The target was an archaeal methylated-DNA--[protein]-cysteine S-methyltransferase, possibly just one domain of it.

Target sequence: MELFAVASPLGPLALTLKGDAVTRLEFPRSPRTGATAQPTGNGPRSPAGERVTAALGAYFAAGKPPALTLRPGGTAFQQRVWEALRAIPAGETATYGELAARAGSPRAARAVGQACARNPIPVLIPCHRAVGSSGPGGWSGQPGAKKWLLAHEASGGK

Starting minibinder: EKYPYEMNNKELYEIMKKMLKYYKDAGYSDEAIKELEEVIKNFKSMKSVVRFWFIVNKYAGKIQ

Predicted starting complex, target first:
Amino acid sequence: MELFAVASPLGPLALTLKGDAVTRLEFPRSPRTGATAQPTGNGPRSPAGERVTAALGAYFAAGKPPALTLRPGGTAFQQRVWEALRAIPAGETATYGELAARAGSPRAARAVGQACARNPIPVLIPCHRAVGSSGPGGWSGQPGAKKWLLAHEASGGK
Amino acid sequence: EKYPYEMNNKELYEIMKKMLKYYKDAGYSDEAIKELEEVIKNFKSMKSVVRFWFIVNKYAGKIQ
């Protein structure tokens, strides 16, 4: 298991890898720790960690979709939701109902919202692209991060 | 305190200058510092900050 940090516009992102696969991504819940990201001595130590760091760098610089192996832990339903999220192109969104249908449970929009909230690898599993019928929906942790990510992707990373 | 995405260009520029000093004191190589100085010299926007952080991340595991 490898743990390391990546500096980003969202503050430092804490990555957990198991083998070649990302299993978790955490970002700061408060700006007290996020204004200056400094992974001194806590950078990636493996080729997989370097690939993850480079992919996140390219995503934040230019909106380039990361192509990484992800291994989120969860129920079969949660995994179907997270796979449906990964199919949404950058710059596009889907409603919770649309995602529920893609996940094989077309009446389960509320449960989709719960699966999005439990996403262990935000940004890379793009739960920010799931929206409610009447607005962007909830995305806890950083109040403006979902809005920023959506705008970043809509502009093509500009 | 703000997240980087909440900062304007002036705030981002000042933060990069402070972080350059921090990385010098932390023992980042002359090569890393030269790259970071070039980003600050050519600063334009959040894109410059992302490039700055990419360089920091690139060298983070290689501090002596």
């Amino acid at each position: 298991m490898e743990l390391f940090a990546v500096a980003s516009p969202l503050g430092p992102l804490a990555l957990t890898l198991k083998g070649d696969a990302v299993t978790r991504l955490e970002f700061p819940r408060s700006p007290r720790t996020g204004a200056t990201a400094q992974p001194t001595g806590n950078g990636p130590r493996s080729p997989a960690g370097e690939r993850v760091t480079a992919a996140l760098g390219a995503y934040f610089a230019a909106g380039k979709p990361p192509a990484l192996t992800l291994r989120p832990g969860g129920t079969a339903f949660q995994q179907r939701v997270w796979e449906a999220l990964r199919a949404i192109p950058a710059g596009e969104t889907a409603t919770y109902g649309e995602l529920a249908a893609r996940a094989g449970s077309p009446r389960a929009a509320r449960a989709v919202g719960q699966a999005c909230a439990r996403n262990p690898i935000p940004v890379l599993i793009p739960c920010h692209r799931a929206v409610g019928s009447s607005g962007p929906g909830g995305w806890s942790g950083q109040p403006g991060a979902k809005k920023w990510l959506l705008a970043h992707e809509a502009s093509g990373g500009k | 305190e703000k997240y980087p995405y909440e900062m304007n260009n002036k705030e981002l520029y000042e933060i990069m200058k402070k972080m350059l000093k921090y990385y010098k004191d932390a023992g980042y190589s002359d090569e890393a510092i030269k790259e970071l100085e070039e980003v600050i010299k050519n600063f334009k926007s959040m894109k410059s900050v992302v490039r700055f952080w990419f360089i920091v991340n690139k060298y983070a595991g290689k501090i002596q």

All structures and changes in binding described here came from prediction, and none was measured.

Round 1 made the edit F54I in the binder's third helix, where phenylalanine had rested against target A54. Predicted affinity was higher, and the edit was kept. Isoleucine lay against target G57, and binder Y23 gained a hydrogen bond to the backbone of target Q38. Glycine leaves the surface of a helix exposed, and a compact hydrophobic side chain probably fitted there better than a ring.

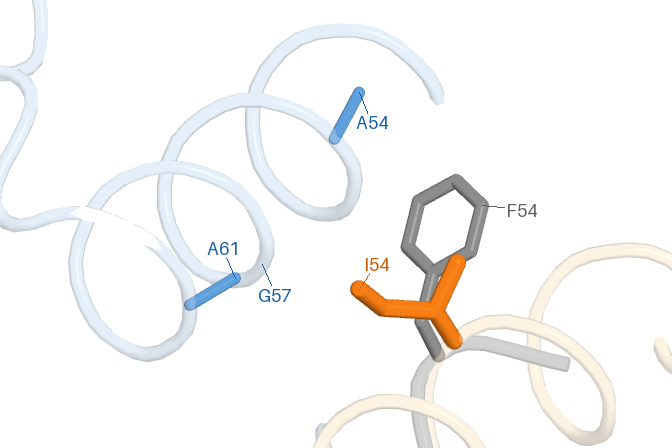
F54I near target A54, G57 and A61, with the old side chain gray, the new one orange and target residues blue. Here and below, any dashes link polar atoms that lie close in one sampled model; the text follows the consensus of the predictions, so the two can differ.

Round 2 combined Y3N, Y5F, Y22Q and Q64V. In the binder's opening loop, Y3 had hydrogen-bonded to the backbone of target P28, R29 and S30, and Y5 to target P9, Q142 and A145. Binder Y22 had hydrogen-bonded to target T40, while Q64 had no steady partner. Predicted affinity was far lower. The binder shifted, with N3 only grazing the target and Q22 losing contact. F5 still lay against target L10 and W148, but without the hydrogen bonds. Losing any of these tyrosines could have contributed.

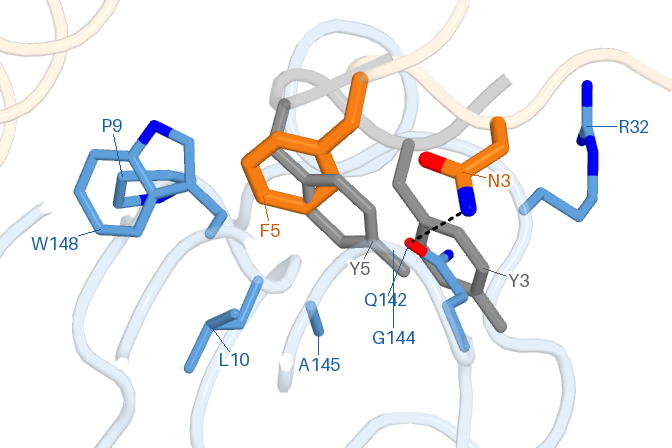
Y5F and Y3N near target P9, L10, Q142 and W148.

Round 3 tried K2M in the same loop, where lysine had only brushed target P31 and R32. The edit was predicted to diminish binding sharply, and the binder could not be placed reliably. Such faint original contacts did not explain the loss.

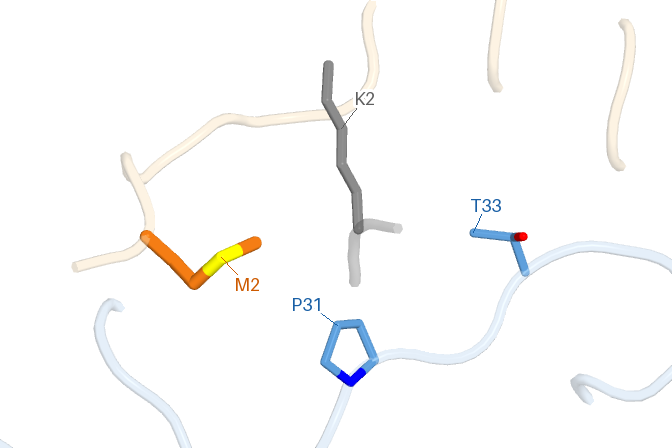
K2M overlaid on the earlier design's pose, near target P31 and T33.

Round 4 introduced W53L in the third helix, where tryptophan had covered target A7, S8 and P9. This was predicted to boost binding and was carried forward. Leucine retained contact with target A7 and S8, although binder Y3 lost its hydrogen bond to target R29. This stretch of small target residues may have accommodated leucine more easily than a broad indole ring.

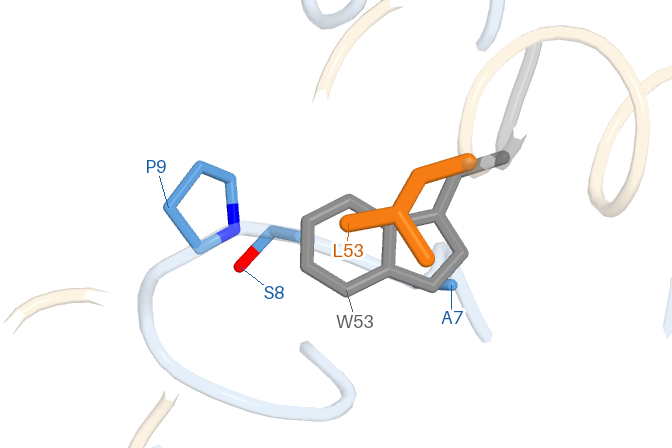
W53L beside target A7, S8 and P9.

Round 5 brought together I15Y, D30K, V39I and N42K. In the first helix, I15 had touched target G34, while the other three, all in the second helix, had no lasting target contact. Predicted affinity was higher, and all four edits entered the best design so far. Y15 only skimmed target A35, and the second-helix positions stayed out of contact. Elsewhere, binder Y3 gained target L10 and G11, binder L53 gained target P9, and binder Y23 lost target Q38. A closer fit along the target's P9 loop may have helped, but no single edit could be credited.

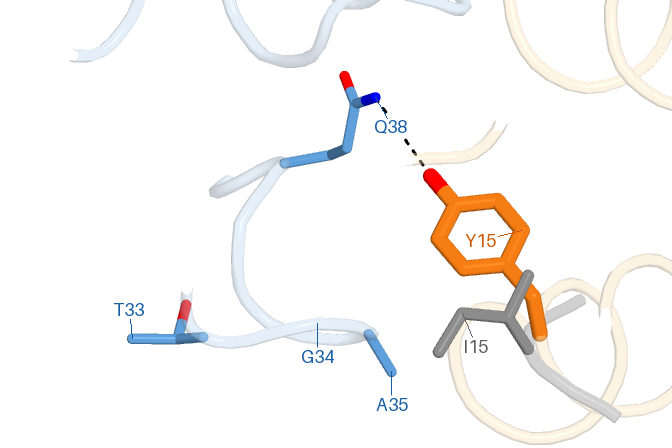
I15Y near target T33, G34, A35 and Q38.

Round 6 reversed one of those edits with K42N, at a position clear of the target. Predicted affinity was essentially unchanged, so K42 stayed. Asparagine also found no partner, though binder Y15 picked up target T36. Lysine here therefore seemed unnecessary for the previous gain.

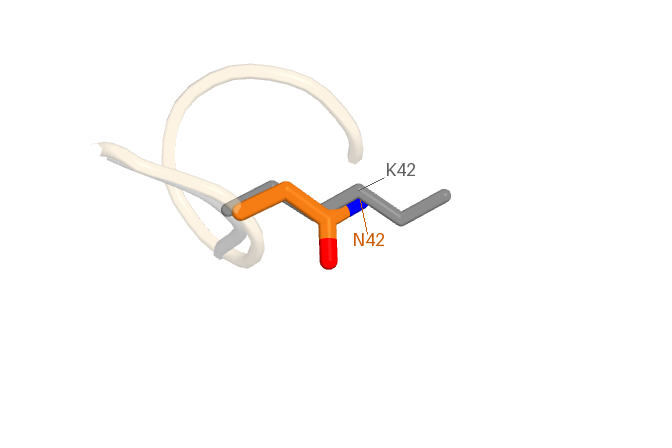
K42N, with no target residue close enough to be drawn.

Round 7 tested K2H, replacing a loop lysine that by then had no steady target contact. Predicted binding held about level, and the edit was not kept. Histidine grazed target P31. Binder Y3 reached target P12, binder L53 reached target Q38, and binder A60 formed a backbone hydrogen bond with target G41, all without evident benefit. Lysine was apparently not essential here, which left the methionine result unexplained.

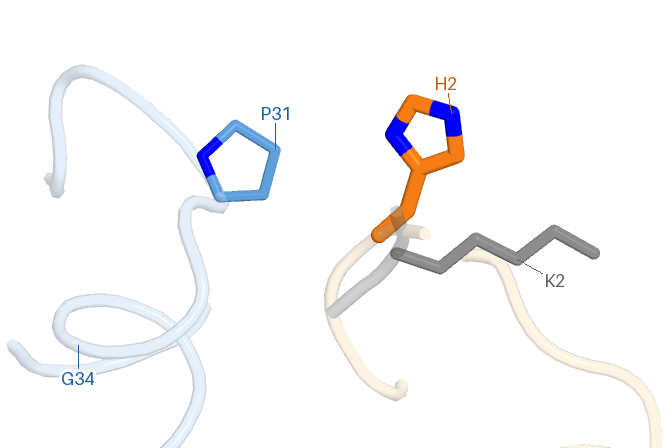
K2H near target P31 and G34.

Round 8 applied K30D, restoring the starting residue at a second-helix position that had not engaged the target. Predicted affinity was about the same, and K30 remained. Aspartate made no contact either, while binder Y23 regained target Q38. Either charge seemed acceptable this far from the interface.

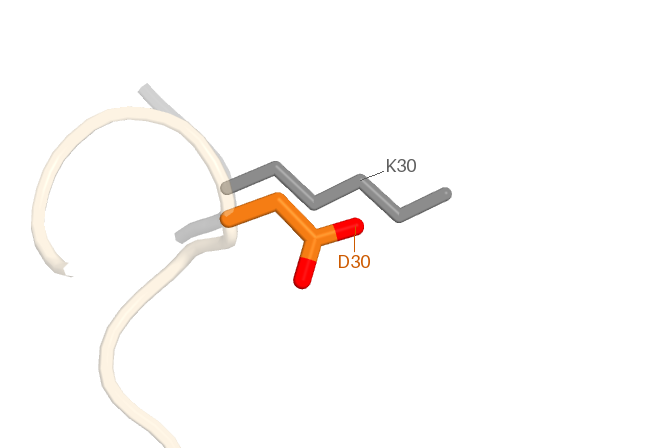
K30D, with no target residue near enough to appear.

Round 9 made I63L in the binder's tail, where isoleucine had leaned on target T40. No real change in binding was predicted, so I63 was retained. Leucine met the same threonine, suggesting that this contact was indifferent to where the side chain branched.

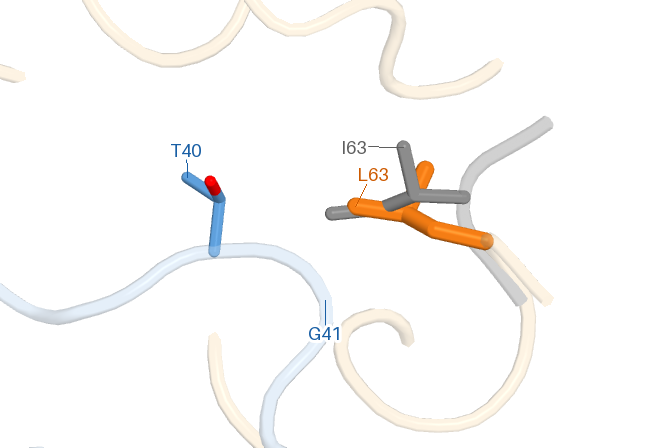
I63L beside target T40 and G41.

Round 10 combined Y5Q, K18L, Y23F and I54T. Binder Y5 had nestled among target P9, L10, G144, A145 and W148. Binder Y23 had touched target T40, I54 had covered target G57, and K18 had been free. Together the edits were predicted to diminish binding greatly. Q5 kept the backbone hydrogen bond with target P9 and added bonds to Q142 and P143, but gave up G144 and A145. Binder T54 lost contact, whereas F23 held its place. Reduced hydrophobic packing at positions 5 and 54 was a plausible cause, though neither edit was isolated.

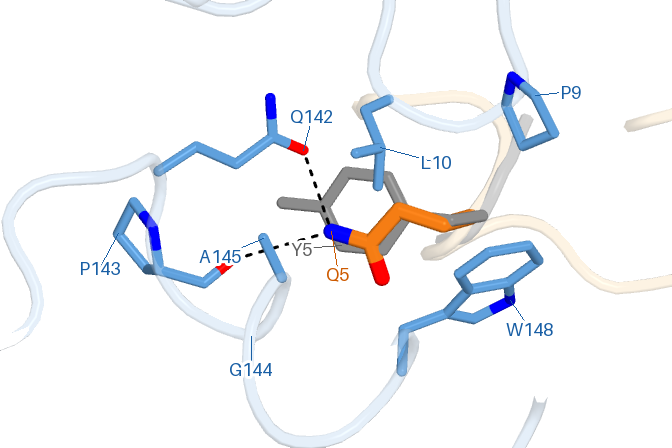
Y5Q among target P9, L10, Q142, P143 and W148.

Round 11 tried Y15G in the first helix, where tyrosine had lightly touched target A35. Predicted affinity was lower. Glycine made no steady contact, binder Y3 lost target L10 and G11, and binder Y5 lost its packing against target P9. Glycine tends to destabilize helices, so the edit may have loosened the support for the opening loop.

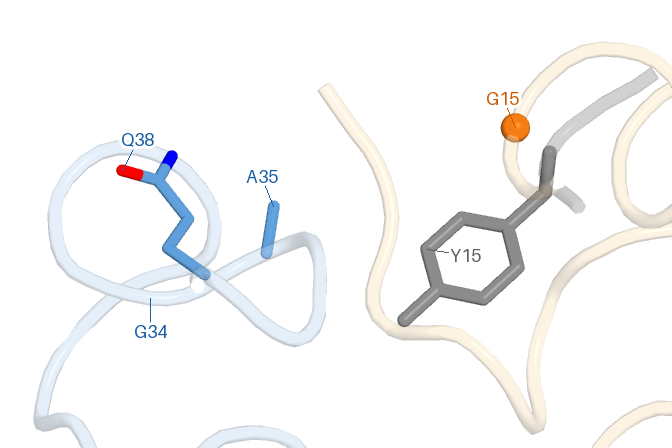
Y15G near target G34, A35 and Q38.

Round 12 grouped E1D, Y5V, Y28M and L53K. Binder E1 had lain along target R32 to G34, Y5 between target L10 and W148, Y28 against target T40, and L53 over target A7 to P9. The variant had much lower predicted affinity and no dependable placement. Valine may have been too short to replace the ring, and lysine may have brought charge onto a largely nonpolar patch, but the four effects could not be separated.

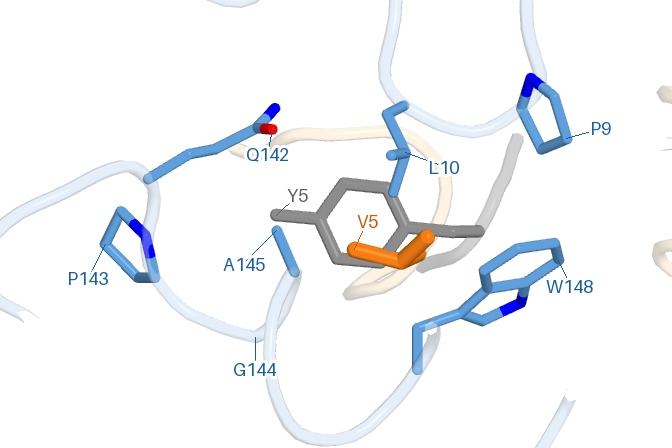
Y5V with target P9, L10, G144, A145 and W148.

Round 13 made K47S in the third helix, where lysine had lain against K158, the end of the target chain shown. Predicted affinity was far lower. Serine had no steady partner, and the binder adopted a different pose. In the starting design, K47 had also hydrogen-bonded to the backbone of target A61 and G157, so its long reach probably helped to position the helix.

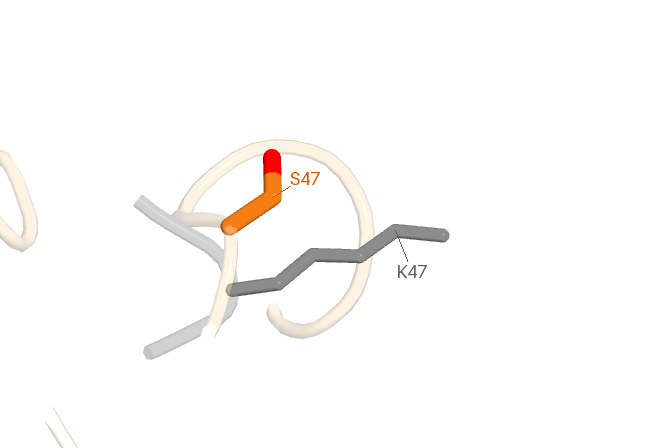
K47S with the old binder overlaid on the new pose and no target residue close enough to be drawn.

Round 14 reversed a charge with K18E, at a first-helix position that had lacked a target partner. Predicted binding was much as before, and K18 stayed. Glutamate brushed target T33, binder Y5 gained a hydrogen bond to the backbone of target A145, and binder Y3 lost target G11. The position seemed too peripheral for its charge to matter.

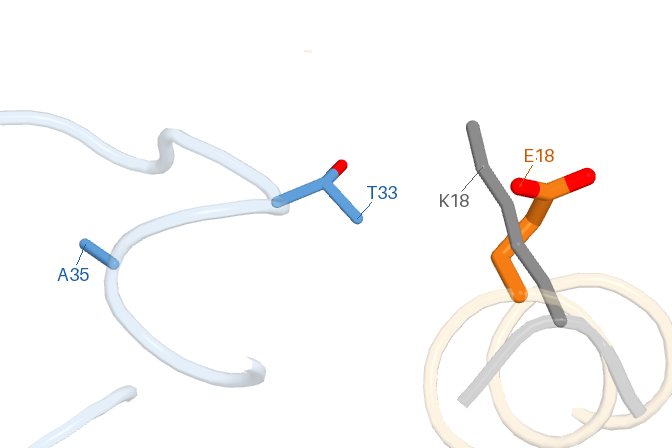
K18E near target T33 and A35.

Round 15 combined Y3N, Y15V, Y23L and A26Q. Binder Y3 had rested on target L10, G11 and P28, and Y15 had grazed target A35. Binder Y23 and, more faintly, A26 had met target T40. The set was predicted to diminish binding substantially. N3 instead touched target P31 and hydrogen-bonded to Q142, and V15 met target T36. Binder L23 and Q26 made no steady contact, and Y5 and L53 stopped packing against target P9. Y3N had also featured in round 2, making the loss of that ring a suspect, though both times it came with other edits.

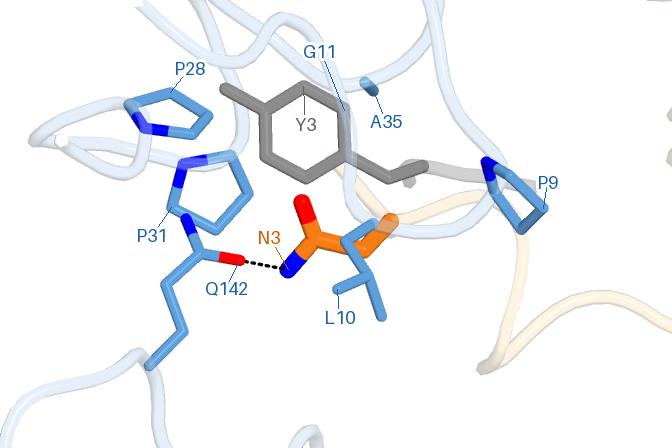
Y3N among target L10, G11, P28, P31 and Q142.

Round 16 tested N57Y in the third helix, where asparagine had contacted target V6, A7 and T53 and hydrogen-bonded to the A7 backbone. Predicted affinity was much lower. Tyrosine kept those partners and a bond to that backbone, but the binder shifted, pulling Y3 off target L10 and G11 and L53 off target P9. Making room for the larger side chain against the target strand probably cost contacts elsewhere.

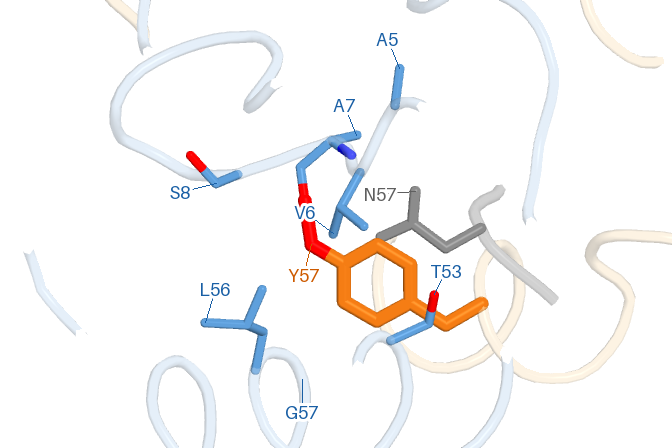
N57Y beside target V6, A7 and T53.

Round 17 joined K2N, E6F, Y23V and V56F. Binder K2 and E6 had no lasting contacts, Y23 had rested on target T40, and V56 had just reached target A7. A large drop in affinity was predicted, and no trustworthy arrangement of the complex emerged. The new rings might have crowded neighboring interface residues, but there were no reliable contacts to show which edit mattered.

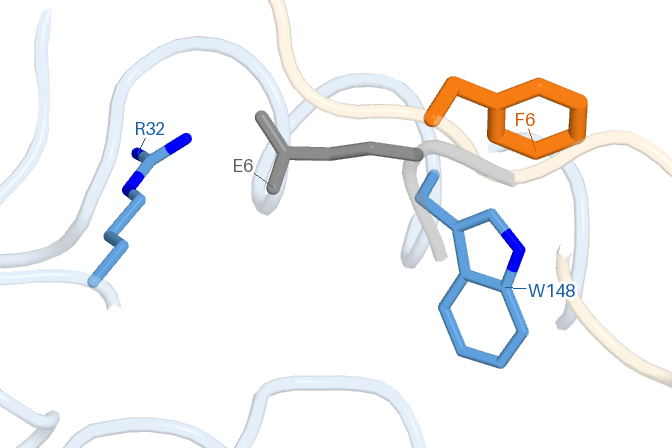
E6F overlaid on the earlier design's pose, near target R32 and W148.

The best design overall came from round 5 and carried I15Y, D30K, V39I, N42K, W53L and F54I. Its predicted affinity was far higher than that of the starting design, and its interface was modelled with confidence.

Final sequence: EKYPYEMNNKELYEYMKKMLKYYKDAGYSKEAIKELEEIIKKFKSMKSVVRFLIIVNKYAGKIQ

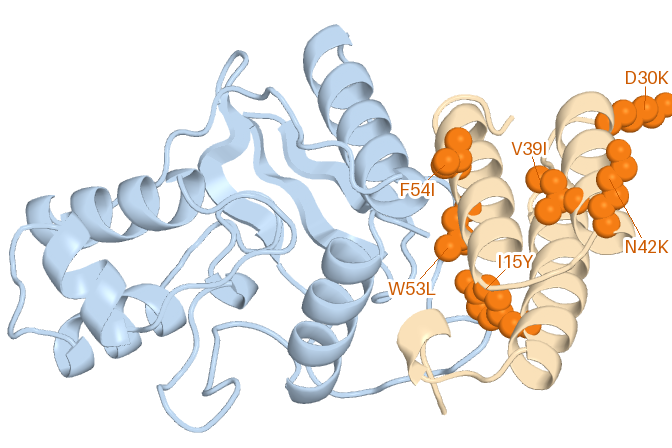
The final complex, with the target pale blue, the binder pale orange and side chains that differ from the start as orange spheres.

The predictions favored an interface carried by the binder's third helix and opening loop. On the helix, medium-sized aliphatic side chains did better than large aromatics, with leucine at 53 over target A7 to P9 and isoleucine at 54 against target G57. Position 57 favored asparagine over tyrosine for bonding to the backbone of target A7, and position 47 favored a long lysine over serine near target K158. Binder M46 on target P9 and V50 on target F60 and A61 added nonpolar contacts, but were never varied.

In the loop, the predictions favored keeping binder Y3 against target L10, G11 and P28, and binder Y5 against target L10, G144, A145 and W148, with its backbone bonded to target P9. The evidence for both rings came only from combined edits. Binder Y23, Y28 and I63 gathered around target T40, where leucine served about equally well at 63, and binder positions 18, 30 and 42 tolerated changes in charge.

The single edits predicted to diminish binding argued against bulk at 57, a short side chain at 47, glycine at 15 and, for unclear reasons, methionine at 2. With less certainty, the combined edits argued against polar or charged residues at 53 and 54 and against replacing either tyrosine of the opening loop.